Target, a BMERB domain-containing protein from Ancylostoma ceylanicum: MYYFLVMRPADPGSPNMSNNEQVRSNLLERVGIFRDLEEQYNEEIEAQREELARELVGATVDSPPEILDGLRVRLRLIRVLKRIRRLIMFSRFLAQALADNIDP

Starting binder, a 124-residue nanobody: QVQLQESGGGLVQAGGSLRLSCATSTHTVRRYNTAWFRQAPGKEREFVAVLRWPGGITDYANSVKNRFTISRDNAKNTVYLQMNSLKPEDTAVYYCAATRRLFGLYDPEDYDNWGQGTQVTVSS

The predicted pose of the binder on its target:
Amino acid sequence: MYYFLVMRPADPGSPNMSNNEQVRSNLLERVGIFRDLEEQYNEEIEAQREELARELVGATVDSPPEILDGLRVRLRLIRVLKRIRRLIMFSRFLAQALADNIDP
Amino acid sequence: QVQLQESGGGLVQAGGSLRLSCATSTHTVRRYNTAWFRQAPGKEREFVAVLRWPGGITDYANSVKNRFTISRDNAKNTVYLQMNSLKPEDTAVYYCAATRRLFGLYDPEDYDNWGQGTQVTVSS
Repeated sequence: MYYFLVMRPADPGSPNMSNNEQVRSNLLERVGIFRDLEEQYNEEIEAQREELARELVGATVDSPPEILDGLRVRLRLIRVLKRIRRLIMFSRFLAQALADNIDP
Repeated sequence: QVQLQESGGGLVQAGGSLRLSCATSTHTVRRYNTAWFRQAPGKEREFVAVLRWPGGITDYANSVKNRFTISRDNAKNTVYLQMNSLKPEDTAVYYCAATRRLFGLYDPEDYDNWGQGTQVTVSS
């Protein structure tokens, strides 16, 4: 009696069963996208660090203000890129955790 | 590394339309900034349109603004160039190109992945 009262036969095309599988699949696809974005930001951060290293070879505290300002701008860009990468990483972890908690 | 294959070129009358396709490689968790360039005989390769990743922001050369549209179908891993109101001066080989860099993207030297090209010919 209790079992029949809390369960119904699924209609053909039941939204709940199809929605759970679809939602889980969409979340896992999003995890893959976020992982690729993290890698892309890693690649850009490394390219920016390599350019910074080249710029530093000739720089001193007595360098022209234009040179020193350029270095500061690049450092800030690297910091911003790292901050964005951290947000992407958090979004990936959240999407994975949500996907892991959906019953098939 | 990404493999690019253009298609959709051909002969069309002035005022007509074509849609070019750039299919990307099947190992496709990687996303790229994708652009179209074109090269008329005797000229250098010139920028046409770019579709940026992430964010999907687009930009166009002034000569094609409001006539051409770049778009992406992620399910098919294909970038399109819809070309409307075609003119004889649009006649060129059209190339798609891709890069993982986040900045710049308007010069051929910014791109390290190229398709083979597809001919577009616009007759009077």

The site is helical, with acidic target residues (D36, E39, E43, E44) and the polar Q40 lying between two hydrophobic patches, I33 with L37 and L77 with L81. Numbering runs sequentially along each chain, without an antibody scheme. Every structure and binding outcome here is computed, not measured.

The binder's CDR2 loop rests W53 on target I33 and L37, and P54 on L37. In CDR3, R100 forms salt bridges with target D36 and E43, and both packs against Q40 and makes a backbone hydrogen bond to it. R101 leans on target E44 and pairs with its charge. L102 lies against target Q40, Y41 and E44, with a backbone hydrogen bond to E44, while F103 covers target E44, L77 and L81. Each candidate carries swaps in the binder and is compared with the reference, the best design so far, initially this one.

The first candidate combines R31->N with R101->H, and predicted target engagement falls sharply. In the reference, R31 in CDR1 only grazes target D36, whereas R101 has its salt bridge to E44. Histidine is shorter and mostly uncharged, so it plausibly cannot sustain that pairing. The candidate has no reliable pose in which to check this.

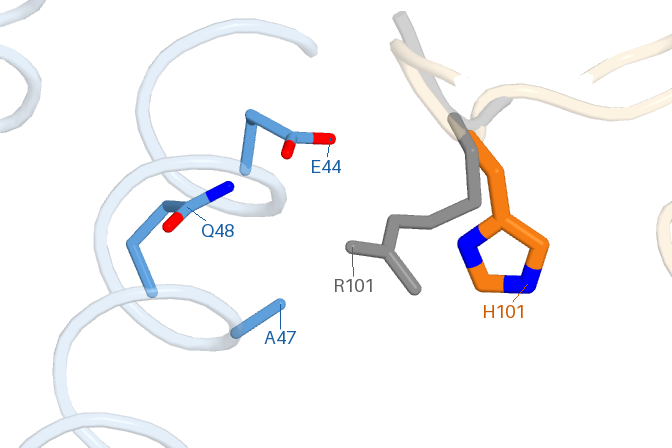
R101->H overlaid on the reference pose near target E44, A47 and Q48, with the old side chain gray, the new one orange and target residues blue. Here and below, any dashes link polar atoms that lie close in one sampled model; only those that persist from model to model count as bonds in the text.

Should V29->L and F103->L be made, recognition of the target is expected to deteriorate badly. Position 29, in CDR1, has no lasting contact before or after. L103 keeps target L77 but gives up E44 and L81. That loss may contribute, though an indirect effect of L29 on loop shape is also possible.

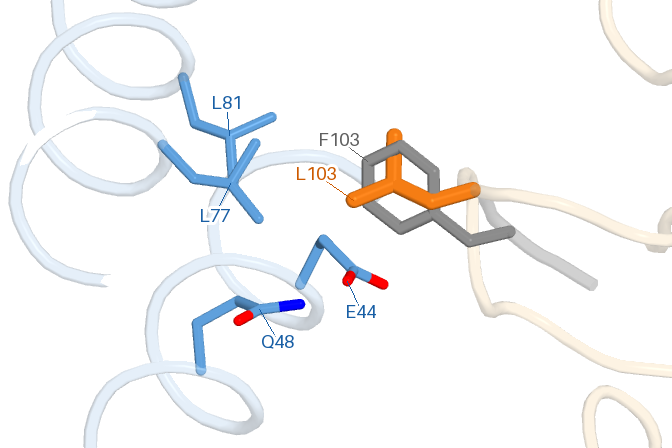
F103->L beside target E44, Q48, L77 and L81.

With R31->N and R100->Y, the binder is predicted to hold the target far less tightly. No dependable pose emerges. Tyrosine offers bulk and a hydroxyl but no positive charge, so it is unlikely to replace R100's salt bridges to target D36 and E43.

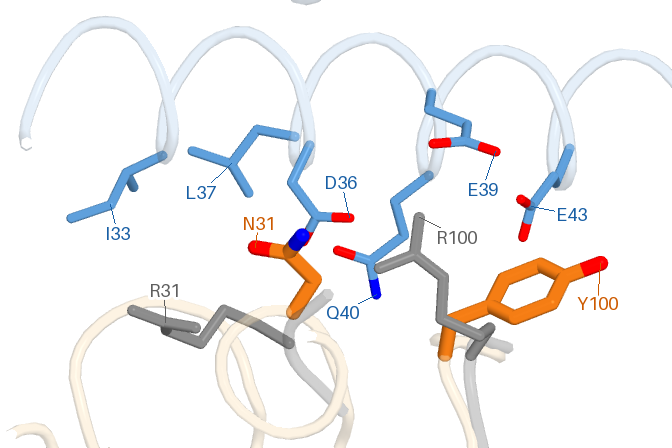
R100->Y and R31->N superimposed on the reference pose, around target D36, Q40 and E43.

R31->K together with R100->K makes a much weaker predicted binder. Both swaps keep the positive charge, yet the binder cannot be placed with confidence. Arginine's flat guanidinium group can donate hydrogen bonds over a wider span than lysine's amine, which may matter among the target acids around position 100.

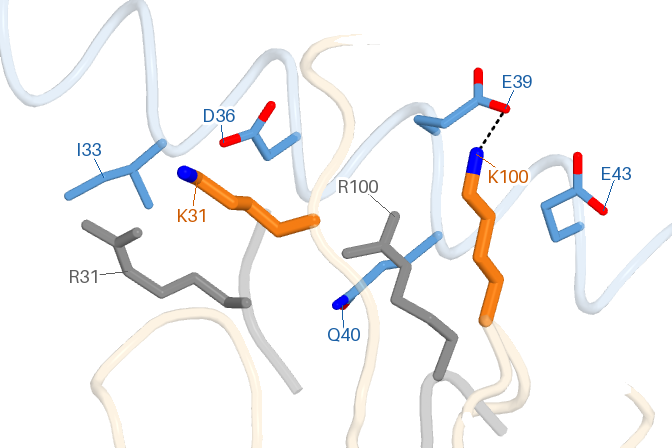
R100->K and R31->K near target D36, E39, Q40 and E43.

For R100->S with R101->E, the model suggests affinity far lower than before. The pose is uncertain, but the chemistry offers a likely reason. Serine is too short and too neutral to bridge to target D36 or E43, and glutamate would bring a negative charge up against target E44.

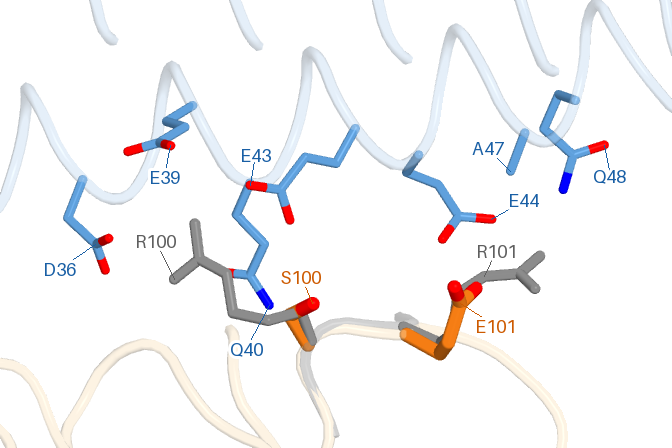
R100->S and R101->E laid onto the reference pose, facing target D36, Q40, E43 and E44.

When it comes to R31->Y and L102->Y, predicted binding gets much worse, with no trustworthy pose. The reference's L102 nestles against target Q40, Y41 and E44, where a long, rigid ring might not fit. The change beside target D36 at binder position 31 could also play a part.

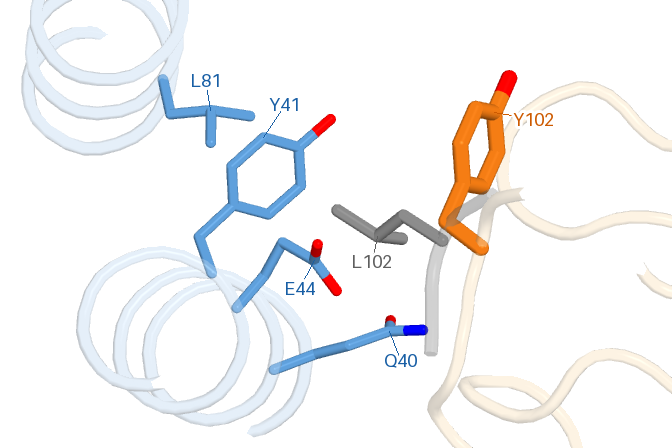
L102->Y placed on the reference pose among target Q40, Y41, E44 and L81.

Pairing R30->H with R100->D greatly reduces computed engagement. R30, in CDR1, has no regular contact to lose, so suspicion falls on position 100. Aspartate there would presumably repel target D36 and E43, which arginine attracts, although the candidate's placement is unresolved.

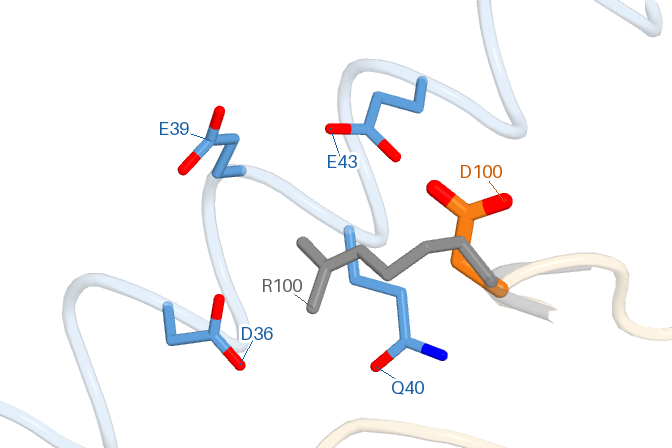
R100->D overlaid on the reference pose near target D36, E39, Q40 and E43.

If R101->K and L102->S are made, predicted recognition deteriorates. The binder takes up a different pose, in which K101 has no persistent contact and S102 touches target L77 instead of Q40, Y41 and E44. The salt bridge and backbone hydrogen bond to target E44 are gone, suggesting that the original pair helps hold the loop in position.

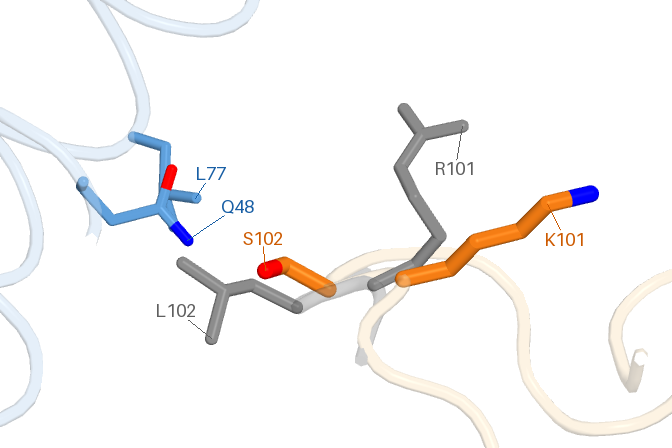
L102->S and R101->K near target Q48 and L77, with the reference binder laid onto the new pose.

R101->N with L102->N leaves the binder gripping far less tightly in the prediction, and without a settled pose. Asparagine's small, neutral amide seems a poor substitute both for the charge facing target E44 and for the hydrophobic surface against target Y41.

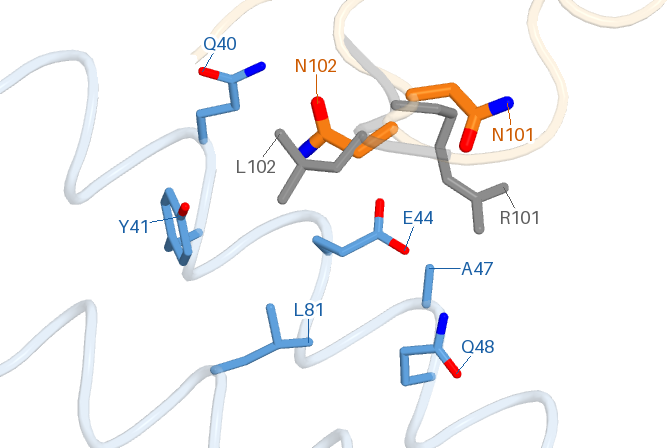
L102->N and R101->N superimposed on the reference pose beside target Q40, Y41 and E44.

The candidate with P54->T and R100->A is predicted to be a far poorer binder. Alanine removes the side chain that reaches target D36 and E43, while threonine replaces the rigid proline resting on target L37. With no credible pose, their effects cannot be separated.

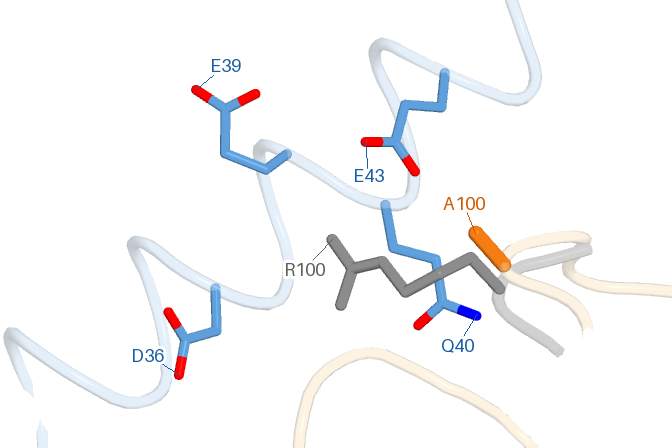
R100->A beside target D36, E39, Q40 and E43.

With R31->K and P54->F, modelled affinity is higher than before. K31 packs against target D36, which arginine only brushed. F54 keeps proline's contact with target L37 and extends to I33 and Y3, so its broad ring plausibly covers the hydrophobic patch more fully. Neither swap is tested alone, but both carry forward in the new reference. Lysine's presence here also points to K100 as the likelier problem in the earlier double-lysine candidate.

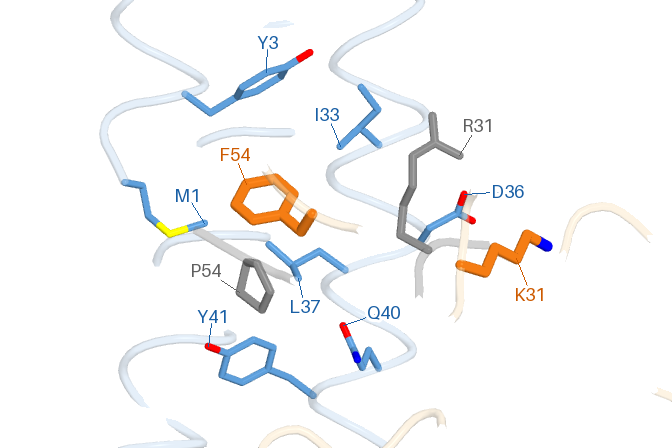
P54->F and R31->K near target Y3, I33, D36 and L37.

As for F103->V and D110->K, predicted binding gets better. V103 keeps target E44 and L77 while releasing L81, and the neighboring R101 gains packing on E44 relative to the previous reference. Position 110, also in CDR3, has no sustained contact either way. Compact valine may let the loop settle, or the added positive charge may suit the acidic site from a distance, but the contacts do not decide between these ideas. This candidate becomes the reference, with both swaps retained.

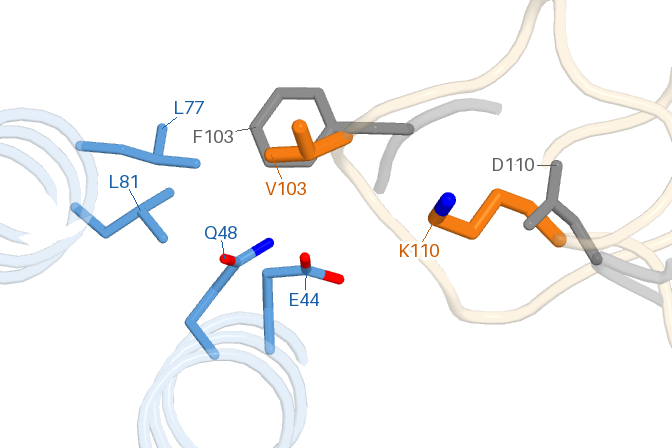
F103->V and D110->K, with target E44, Q48, L77 and L81.

The combination of R101->H and L102->H cuts predicted engagement steeply, leaving no convincing pose. Histidine probably lacks the reach and steady charge to pair with target E44, and its polar ring may sit poorly where leucine meets target Q40 and Y41.

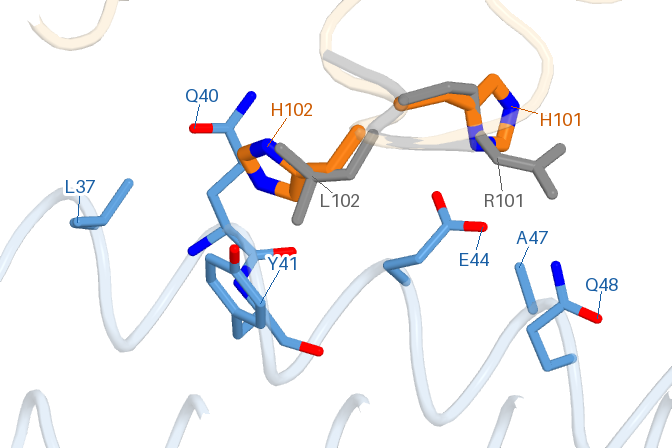
L102->H and R101->H laid onto the reference pose near target Q40, Y41 and E44.

Should R101->A and L102->V be introduced, recognition is expected to fall a long way. Alanine cannot form the salt bridge to target E44. Valine stays hydrophobic but is shorter than leucine and may fall short of target Y41, though the pose is too doubtful to tell.

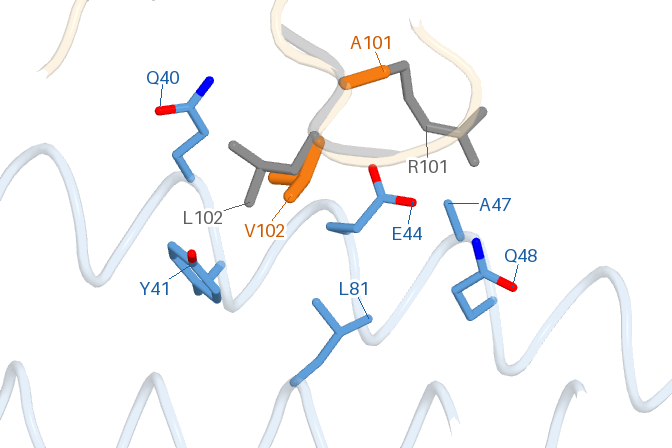
L102->V and R101->A overlaid on the reference pose beside target Q40, Y41 and E44.

R101->K plus L102->F leaves the binder attached far less tightly, according to the prediction. Charge and hydrophobicity both survive, yet no firm pose is found. This suggests that side-chain shape also matters at one or both positions around target Q40, Y41 and E44.

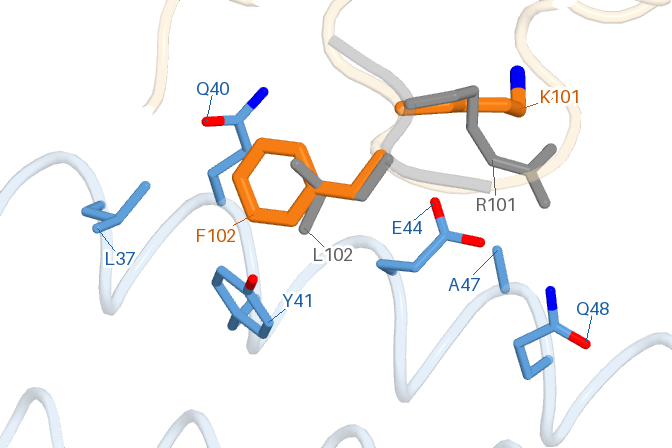
L102->F and R101->K placed on the reference pose among target L37, Q40, Y41 and E44.

K31->V with R100->H gives a much weaker computed binder, whose placement is uncertain. In the current reference, K31 forms a salt bridge with target D36, while R100 pairs with E43 and holds Q40. Valine and a mostly neutral histidine would likely forfeit both charge pairings.

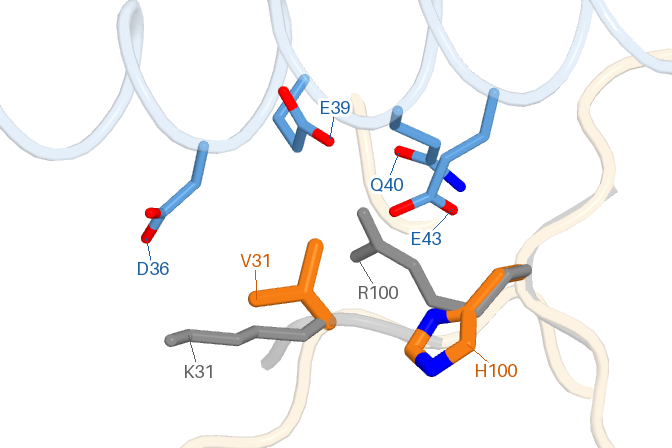
R100->H and K31->V near target D36, E39, Q40 and E43.

For R101->K and V103->L, the model puts affinity far below that of the reference. L103 meets target E44 and L77 just as valine does, but K101 merely skims target Q40 and E44, without a salt bridge. That lost pairing is the visible suspect, although leucine at 103 also appears in an earlier weakened candidate and may share responsibility.

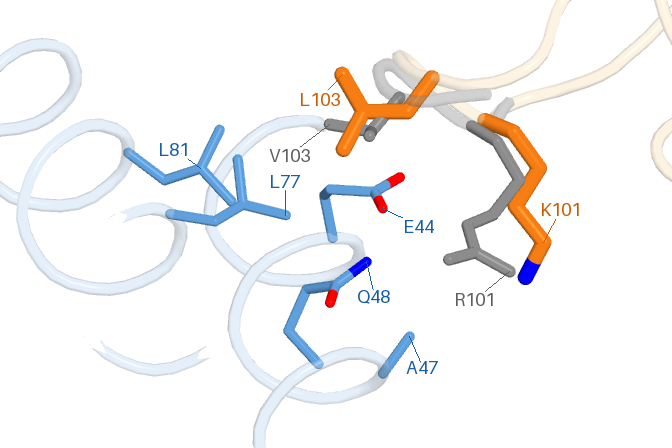
V103->L and R101->K beside target E44, Q48, L77 and L81.

The best design overall carries R31->K, P54->F, F103->V and D110->K. Its predicted binding is far better than the starting nanobody's, and its modelled interface is confident.

Final sequence: QVQLQESGGGLVQAGGSLRLSCATSTHTVRKYNTAWFRQAPGKEREFVAVLRWFGGITDYANSVKNRFTISRDNAKNTVYLQMNSLKPEDTAVYYCAATRRLVGLYDPEKYDNWGQGTQVTVSS

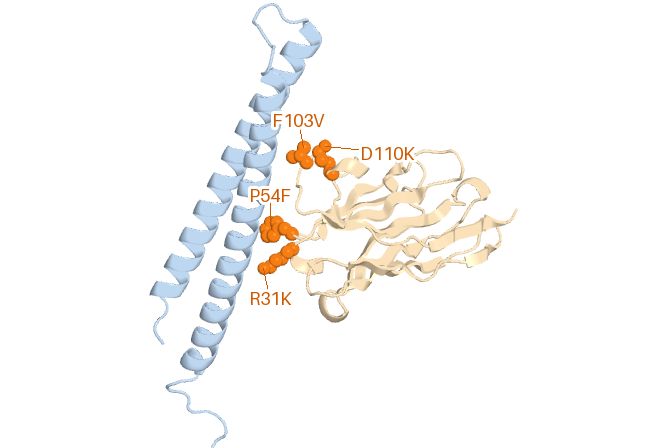
The whole final complex, with the target pale blue, the binder pale orange and side chains that differ from the start as orange spheres.

The predictions favor a binder that keeps R100, R101 and L102 at the heart of the interface: arginine against target Q40 and E43, arginine against E44, and leucine against Q40, Y41 and E44. Around this core they favor lysine at 31 for target D36, aromatic W53 and F54 over target I33 and L37, and compact, hydrophobic valine at 103 against target E44 and L77. W53, which is never varied, also hydrogen-bonds to target Q40 in the final design. K110 accompanies a predicted gain without a steady contact of its own.

Every candidate that alters position 100, 101 or 102 is predicted to bind less well, though each also carries a second swap. The predictions therefore argue against acidic or neutral replacements for the two arginines, against treating lysine as their equal, against smaller, polar or aromatic residues at 102 and, more tentatively, against leucine at 103.